# Substitutions in a minibinder against FliT

The target is the protein FliT.

Target sequence: MKTYAELNSLLVDDYLDLLNIAKQLGDEEWKDAILQALKEEVDANHHVDSTEVRQDLWNQFEDINEQMHELLLQLKQAEHPEEKEQIIELIWGLKIDRHAITRKLETMSRASAGAHKG

Starting binder sequence: EEIVVEYFKGLLVEVAERYAPPKDAEDVARHVREIERAKSLDELISAVIATIRFFFLKDGLPRERKRFIRLMLRVLRLMFRSQRRLRRAAAA

Co-folded model of the target and the binder:
């Protein structure tokens, strides 16, 4: 049984947005935790086998597709224009995230072809 | 504003029902109750930020918590955009 729970990475942009929120709140504990988690995420990407990272990105891609499907169903059921507009904005955000994942996969394919040489 | 608040509550509850980490179900339920109590967009934003902060600061960030936080953050971004639109309309 395939589970869609496998797609669950935070992006650098997510960490940066959370950091900005913590700064606005004056929350030094949360700010420090976000910076540490971001550092660990970046360090893990440098140490993680590219095959595992590629699989994780594909899992994120599939989870986004499932989320878009669920939002499209909600859009069909929505009756008010404001509800429809908000759901469309969520779908658009997911399309942007999916594009970023695709670009990362393309970049990794290029890097994988060259990385074994050096 | 009331229609916008109820719309976002619906989205947040759906994220919680579908994507709550299994080990965190009771914590998620507690935070959902606070989300449902919010009466304004500002209160709802604050409740969602508190929820994200809580799960971020737990004893680790397994994949399920990261996914949950990411989805909550996506709704939060849309709430910020709605907040800006409402504030600009009021200033005009």
């Amino acid at each position: 049984m395939k589970t869609y729970a496998e797609l669950n990475s935070l992006l650098v942009d997510d960490y940066l947005d959370l950091l900005n929120i913590a700064k606005q709140l004056g929350d030094e504990e949360w700010k420090d935790a976000i910076l540490q988690a971001l550092k660990e995420e970046v360090d893990a990407n440098h140490h993680v086998d590219s095959t595992e990272v590629r699989q994780d990105l594909w899992n994120q891609f599939e989870d986004i597709n499932e989320q878009m499907h669920e939002l499209l169903l909600q859009l069909k059921q929505a009756e008010h224009p404001e509800e429809k507009e908000q759901i469309i904005e969520l779908i658009w955000g997911l399309k942007i995230d999916r594009h970023a994942i695709t670009r990362k996969l393309e970049t990794m394919s290029r890097a994988s072809a060259g990385a074994h040489k050096g | 504003e009331e229609i916008v608040v109820e719309y976002f509550k619906g989205l947040l509850v759906e994220v919680a029902e579908r994507y709550a980490p299994p080990k965190d179900a009771e914590d998620v339920a507690r935070h959902v109750r606070e989300i449902e109590r919010a009466k304004s967009l500002d209160e709802l934003i604050s409740a969602v930020i508190a929820t994200i902060r809580f799960f971020f600061l737990k004893d680790g960030l397994p994949r399920e918590r990261k996914r949950f936080i990411r989805l909550m953050l996506r709704v939060l971004r849309l709430m910020f955009r709605s907040q800006r639109r409402l504030r600009r309309a009021a200033a005009a």

All structures and outcomes here are computed predictions, and none has been checked by experiment.

## 1. L11F and R70H

The starting binder is the first template, the design to beat. Its Leu11 rests on target Leu90, while its Arg70 contacts target Ser9 and Leu11 and forms salt bridges with Asp14 and Asp97. If L11F and R70H are introduced, does binding go down?

Prediction: No, it holds steady. Phe11 meets target Leu71 instead, and His70 hydrogen-bonds to target Asp14. A smaller polar residue may suffice at 70, unless the substitutions offset each other.

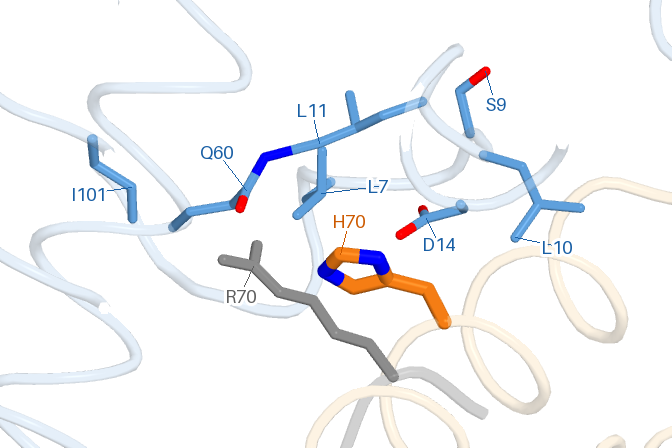
R70H near target Ser9, Leu11 and Asp14, with the old side chain gray, the new one orange and target residues blue. The close-ups each come from a single predicted structure, whose polar contacts are dashed; some don't hold up in repeat predictions, and the text doesn't count them.

## 2. L73K

Binder Leu73 lies against target Asp14 and Leu18. Does L73K leave binding unchanged?

Prediction: No, binding falls sharply. Lys73 pairs with target Asp14 and Asp17, but binder Arg77 loses its bridge to Asp14, and binder Ile69 leaves target Leu10. The lysine probably competes with Arg77 while placing charge beside a hydrophobic surface.

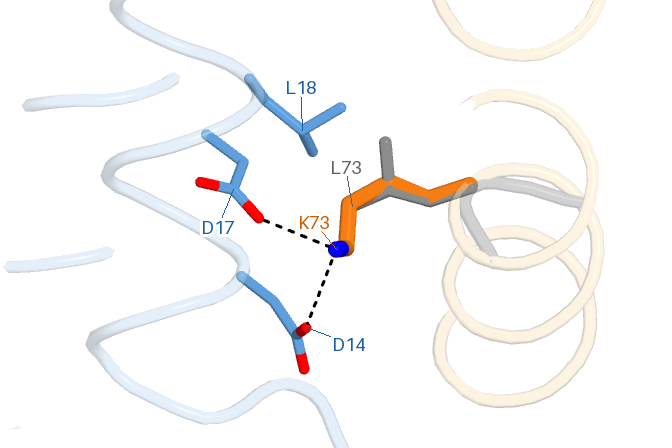
L73K beside target Asp14, Asp17 and Leu18, with the old binder overlaid on the new pose.

## 3. R70P and V75A

Binder Arg70 bridges target Asp14 and Asp97, while binder Val75 has no lasting target contact. How does a mutant with R70P and V75A fare against the template?

Prediction: It fares worse. Pro70 touches only target Leu10, which binder Lys66 and Ile69 release, and Ala75 stays uninvolved. Proline removes the polar contacts and probably distorts helix 4, though V75A may contribute.

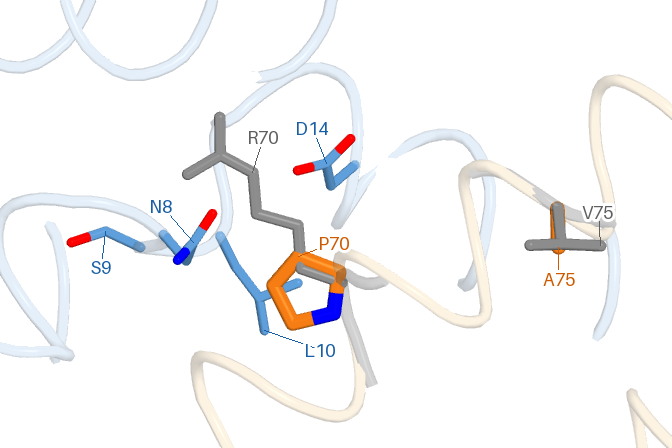
R70P and V75A with target Asn8, Ser9, Leu10 and Asp14, the old binder overlaid on the new pose.

## 4. L11Q

Binder Leu11, in helix 1, rests on target Leu90. Would dropping L11Q from the panel mean missing a better binder?

Prediction: Yes, it binds better and becomes the template. Gln11 hydrogen-bonds to target Gln67, the pose shifts, and the binder's first three residues gain backbone hydrogen bonds to target Gln86. The amide may favor this seating through a bond that leucine cannot make.

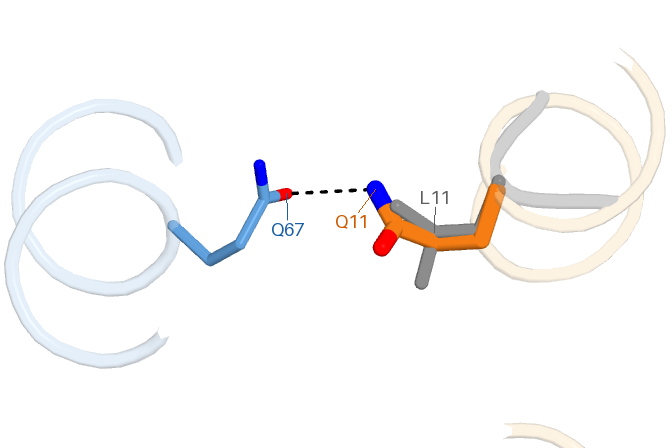
L11Q beside target Gln67, with the old binder overlaid on the new pose.

## 5. I3A

Binder Ile3 leans on target Glu83 and Gln86, its backbone bonding to the latter. What should be expected from I3A?

Prediction: Weaker binding is likely. Ala3 keeps only target Gln86, and binder Val4 loses its backbone bond to that residue. Alanine may be too small to steady the start of helix 1.

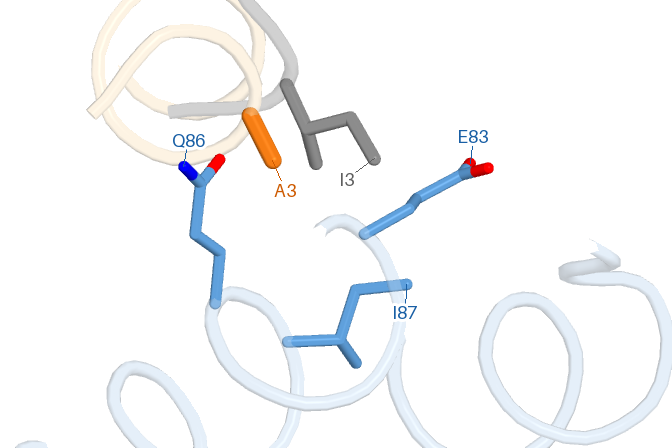
I3A near target Glu83, Gln86 and Ile87.

## 6. E1N

At the binder's tip, the backbone of Glu1 hydrogen-bonds to target Gln86. Does binding drop with E1N?

Prediction: No, it goes up, and this mutant becomes the template. Asn1 only grazes target Gln86, so the contacts do not explain the gain. Removing a negative charge near an acidic target may help.

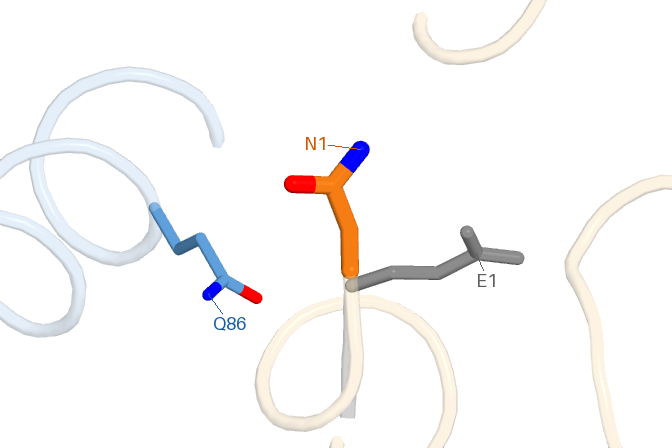
E1N beside target Gln86.

## 7. L57F

Binder Leu57, in helix 3, sits against target Glu29 and Trp30. Is binding unchanged by L57F?

Prediction: Yes, essentially. Phe57 keeps both partners and also reaches target Ala33. Leucine apparently covers enough of this patch already.

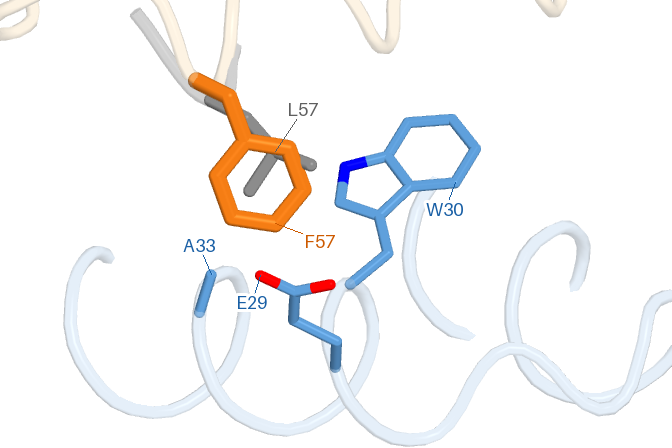
L57F against target Glu29, Trp30 and Ala33.

## 8. R70F and L78I

In the current template, Arg70 touches target Leu7 and pairs with target Asp56, while Leu78 lies on target Asp97. How does the mutant with R70F and L78I compare?

Prediction: It fares far worse. Phe70 moves to target Asp14, Tyr15 and Leu18, while Ile78 stays on Asp97. Binder Ile3 and Val4 lose their backbone bonds to target Gln86. Losing polarity at 70 is a plausible cause, but isoleucine also suits helices less well than leucine.

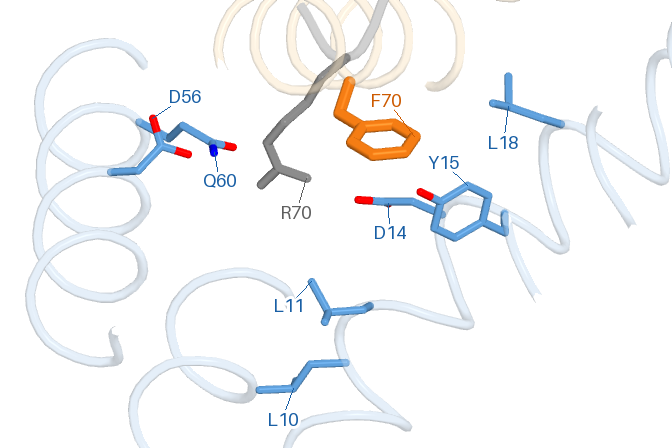
R70F among target Asp14, Tyr15, Leu18 and Asp56.

## 9. R63T

Binder Arg63, early in helix 4, touches target Asn8. Would skipping R63T mean overlooking a better binder?

Prediction: No, it binds about the same. Thr63 still meets target Asn8, suggesting that this contact needs neither length nor charge.

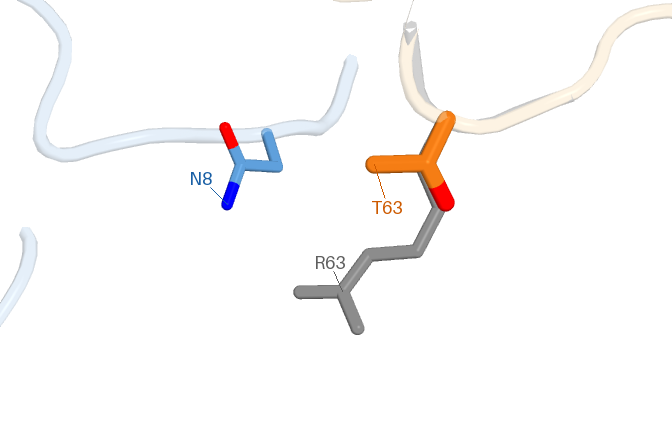
R63T beside target Asn8.

## 10. E2R and S82A

Binder Glu2 bonds through its backbone to target Gln86, and binder Ser82 has no consistent target partner. What should E2R with S82A do?

Prediction: Expect roughly unchanged binding. Arg2 merely brushes target Glu83 and Gln86, and Ala82 finds no partner. The reversed charge forms no salt bridge, which may be why it brings no gain.

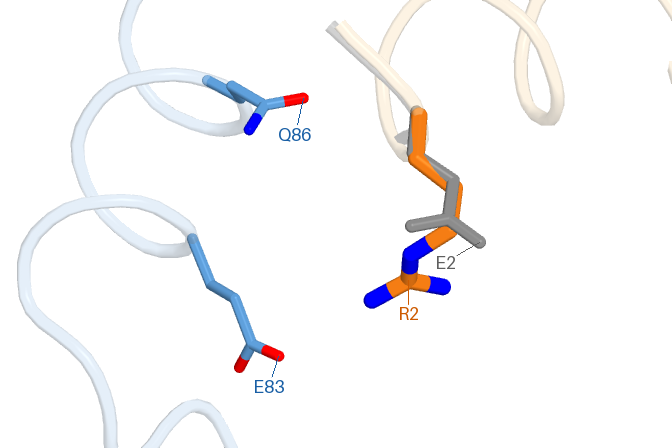
E2R near target Glu83 and Gln86.

## 11. I49V

Binder Ile49, in helix 3, nestles against target Ile21 and Trp30. Does I49V lower binding?

Prediction: No, it holds steady. Val49 retains both contacts, so a slightly smaller branched hydrophobic residue seems sufficient.

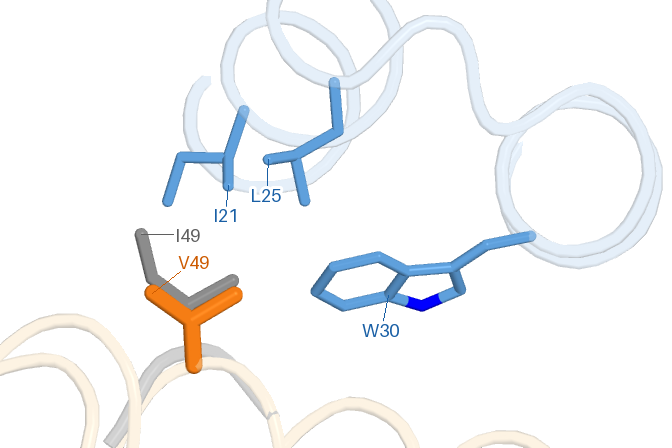
I49V near target Ile21, Leu25 and Trp30.

## 12. L78R and R81Y

In binder helix 4, Leu78 lies on target Asp97, while Arg81 pairs with that aspartate and touches target Ile96. Do L78R and R81Y leave binding unchanged?

Prediction: No, binding goes up, and both substitutions enter the template. Arg78 bridges target Asp63 and Asp97 and lies along Leu94, while Tyr81 covers target Ile96 and Asp97. Arginine plausibly suits these acidic surroundings better than leucine, although this mutant cannot separate the two effects.

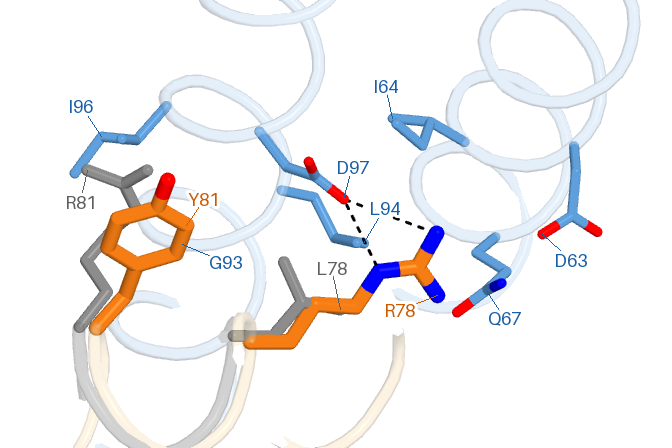
L78R and R81Y among target Asp63, Leu94, Ile96 and Asp97.

## 13. N1S

Binder Asn1 makes only glancing contact with target Gln86. How does N1S fare against the template?

Prediction: It fares about equally. Ser1 is just as loosely engaged, and binder Arg18 loses touch with target Met1. Either small, neutral side chain seems acceptable here.

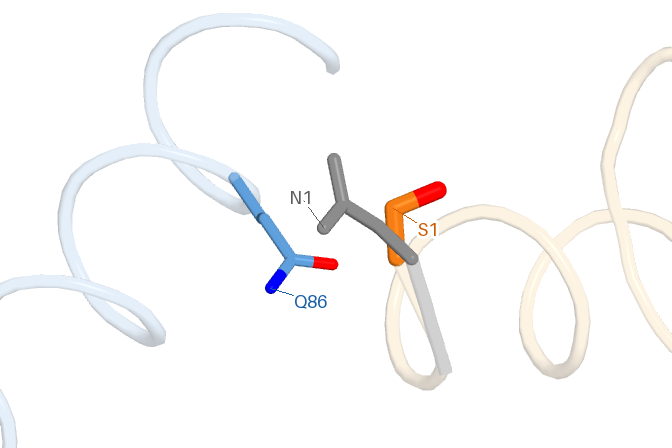
N1S beside target Gln86.

## 14. R74L and S82W

Binder Arg74 forms salt bridges with target Glu6 and Asp56 and a hydrogen bond with Gln60. Binder Ser82 skims target Leu90. Would leaving out the mutant with R74L and S82W forfeit a better binder?

Prediction: No, binding declines. Leu74 touches target Tyr4 and Gln60 without polar bonds, and Trp82 settles on target Glu89 and Leu90. Binder Glu2 and Val4 lose their backbone bonds to target Gln86. The missing salt bridges may be responsible, or the bulky tryptophan may displace helix 1.

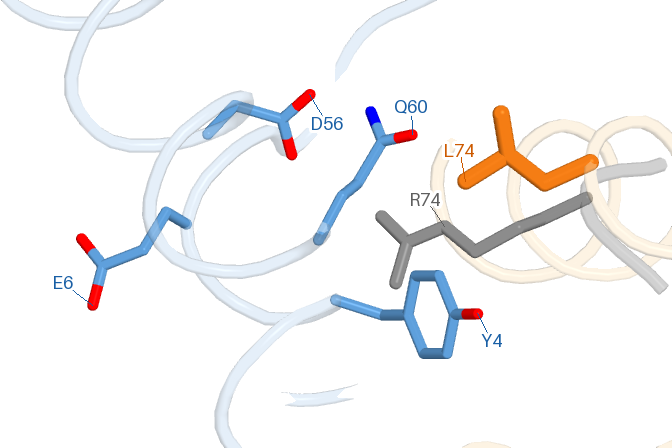
R74L among target Tyr4, Glu6, Asp56 and Gln60.

## 15. F56Y

Binder Phe56, in helix 3, sits among target Tyr15, Leu18, Trp30, Ala33, Ile34 and Ala37. What should be expected from F56Y?

Prediction: Binding stays much the same. Tyr56 loses target Tyr15 and Ala37 but keeps the rest, and binder Ile69 leaves target Leu10. The retained ring probably preserves the essential hydrophobic fit.

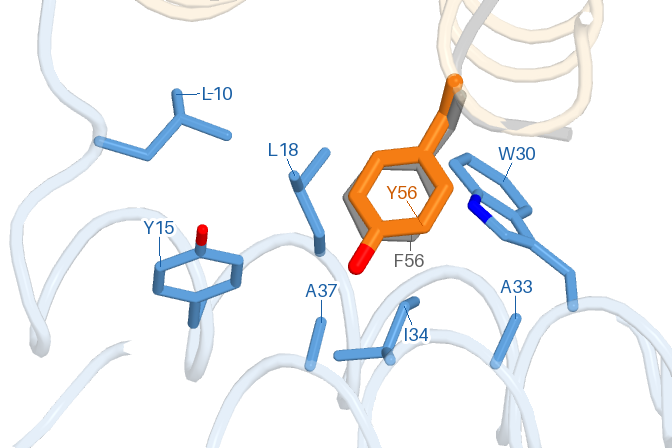
F56Y among target Tyr15, Leu18, Trp30 and Ile34.

## 16. D59P and Y81R

Binder Asp59 lies in a loop without lasting target contact, and binder Tyr81 covers target Ile96 and Asp97. If D59P and Y81R are introduced, does binding go down?

Prediction: No, it holds steady. Pro59 remains uninvolved, while Arg81 pairs with target Asp97 and hydrogen-bonds to the backbone of target Gly93. Since restoring Arg81 appears harmless, L78R may account for the gain in mutant 12, provided D59P masks nothing.

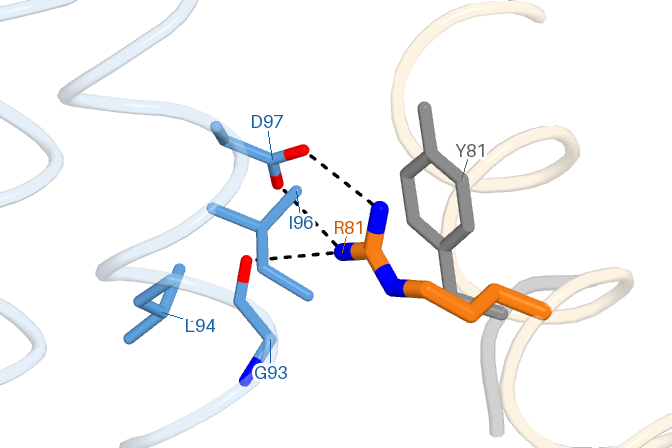
Y81R near target Gly93, Ile96 and Asp97.

## 17. Y7R and F56Y

Binder Tyr7 hydrogen-bonds to target Gln67 and rests on Leu71 and Leu90. Binder Phe56 occupies the patch around target Trp30. Is binding unchanged by Y7R with F56Y?

Prediction: No, it goes down. Arg7 keeps both leucines but trades the Gln67 bond for a salt bridge to target Glu70. Tyr56 loses target Ala37, and binder Lys66 parts from target Glu41. F56Y alone is neutral, which points to Y7R or the combination. A ring probably suits the leucines better than a charged chain.

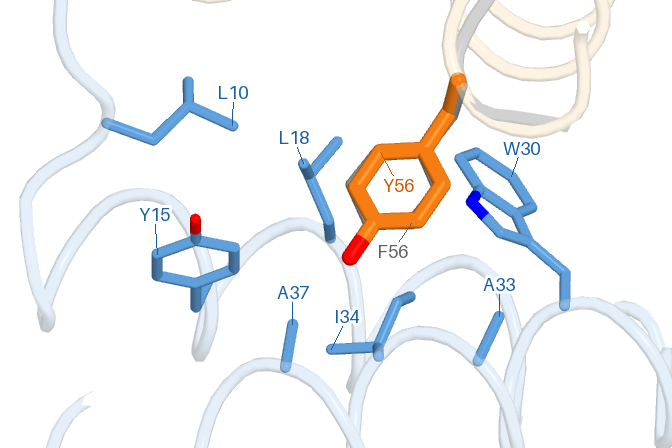
F56Y near target Leu18, Trp30, Ala33 and Ala37.

## 18. I3T and R53P

Binder Ile3 contacts target Glu83 and Gln86. Binder Arg53 bridges target Asp27 and Glu29 and lies on Trp30. How does the mutant with I3T and R53P fare?

Prediction: It fares about as well as the template. Thr3 keeps target Gln86, perhaps because its branched shape replaces isoleucine better than alanine does. Pro53 keeps target Trp30 but loses both salt bridges, which suggests they are dispensable. The contacts do not explain why helix 3 tolerates proline.

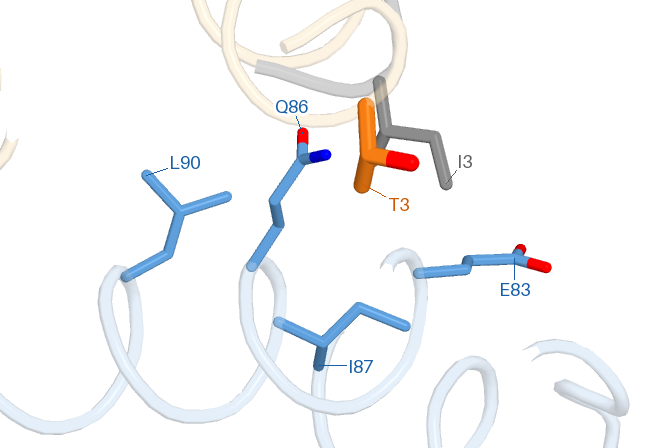
I3T near target Glu83, Gln86, Ile87 and Leu90.

## 19. R63S

Binder Arg63 rests against target Asn8. Would dropping R63S mean missing a better binder?

Prediction: No, it binds about the same. Ser63 keeps the contact, and binder Arg67 gains a hydrogen bond to target Asn8. As with threonine, a short polar side chain seems enough.

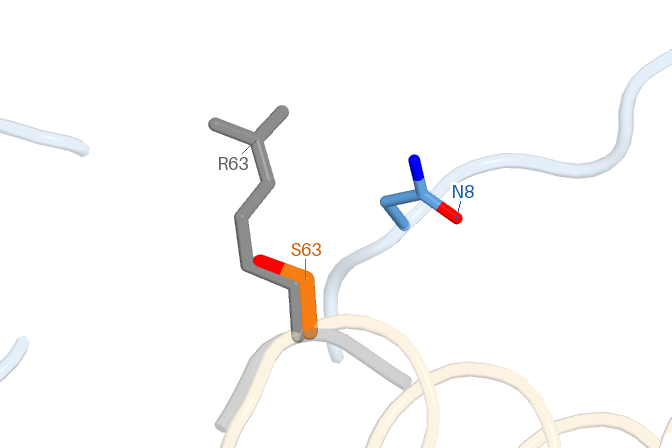
R63S beside target Asn8.

## What the predictions favor

The best design overall is mutant 12, carrying E1N, L11Q, L78R and R81Y. It is predicted to bind far better than the start, with a confidently modelled interface.

Final binder sequence: NEIVVEYFKGQLVEVAERYAPPKDAEDVARHVREIERAKSLDELISAVIATIRFFFLKDGLPRERKRFIRLMLRVLRRMFYSQRRLRRAAAA

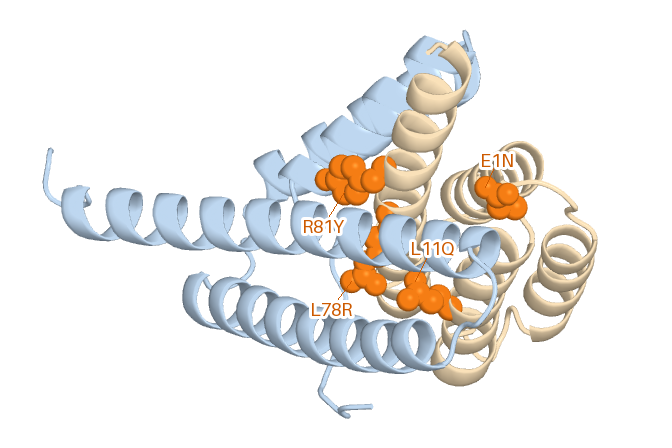
The final complex, with the target pale blue, the binder pale orange and side chains that differ from the start as orange spheres.

Along binder helix 4, the predictions favor arginines facing FliT's acidic residues: Arg70 and Arg74 at target Glu6 and Asp56, Arg77 at target Asp14 and Asp17, and Arg78 at target Asp63 and Asp97. Placement matters, since binder position 73, beside target Leu18, strongly prefers leucine to lysine.

Binder helix 3 covers the patch around target Trp30 with hydrophobic residues at 49, 52 and 57 and an aromatic ring at 56. The conservative substitutions tried there change little.

In binder helix 1, the favored arrangement has Tyr7 and Gln11 bonding to target Gln67, and a branched residue at 3 supporting backbone bonds to target Gln86. A neutral side chain is preferred at position 1, while 63 and 81 appear tolerant.

The predictions argue against lysine at 73 and alanine at 3. With less certainty, because these come in pairs of substitutions, they also disfavor arginine at 7 and nonpolar residues at 70 or 74.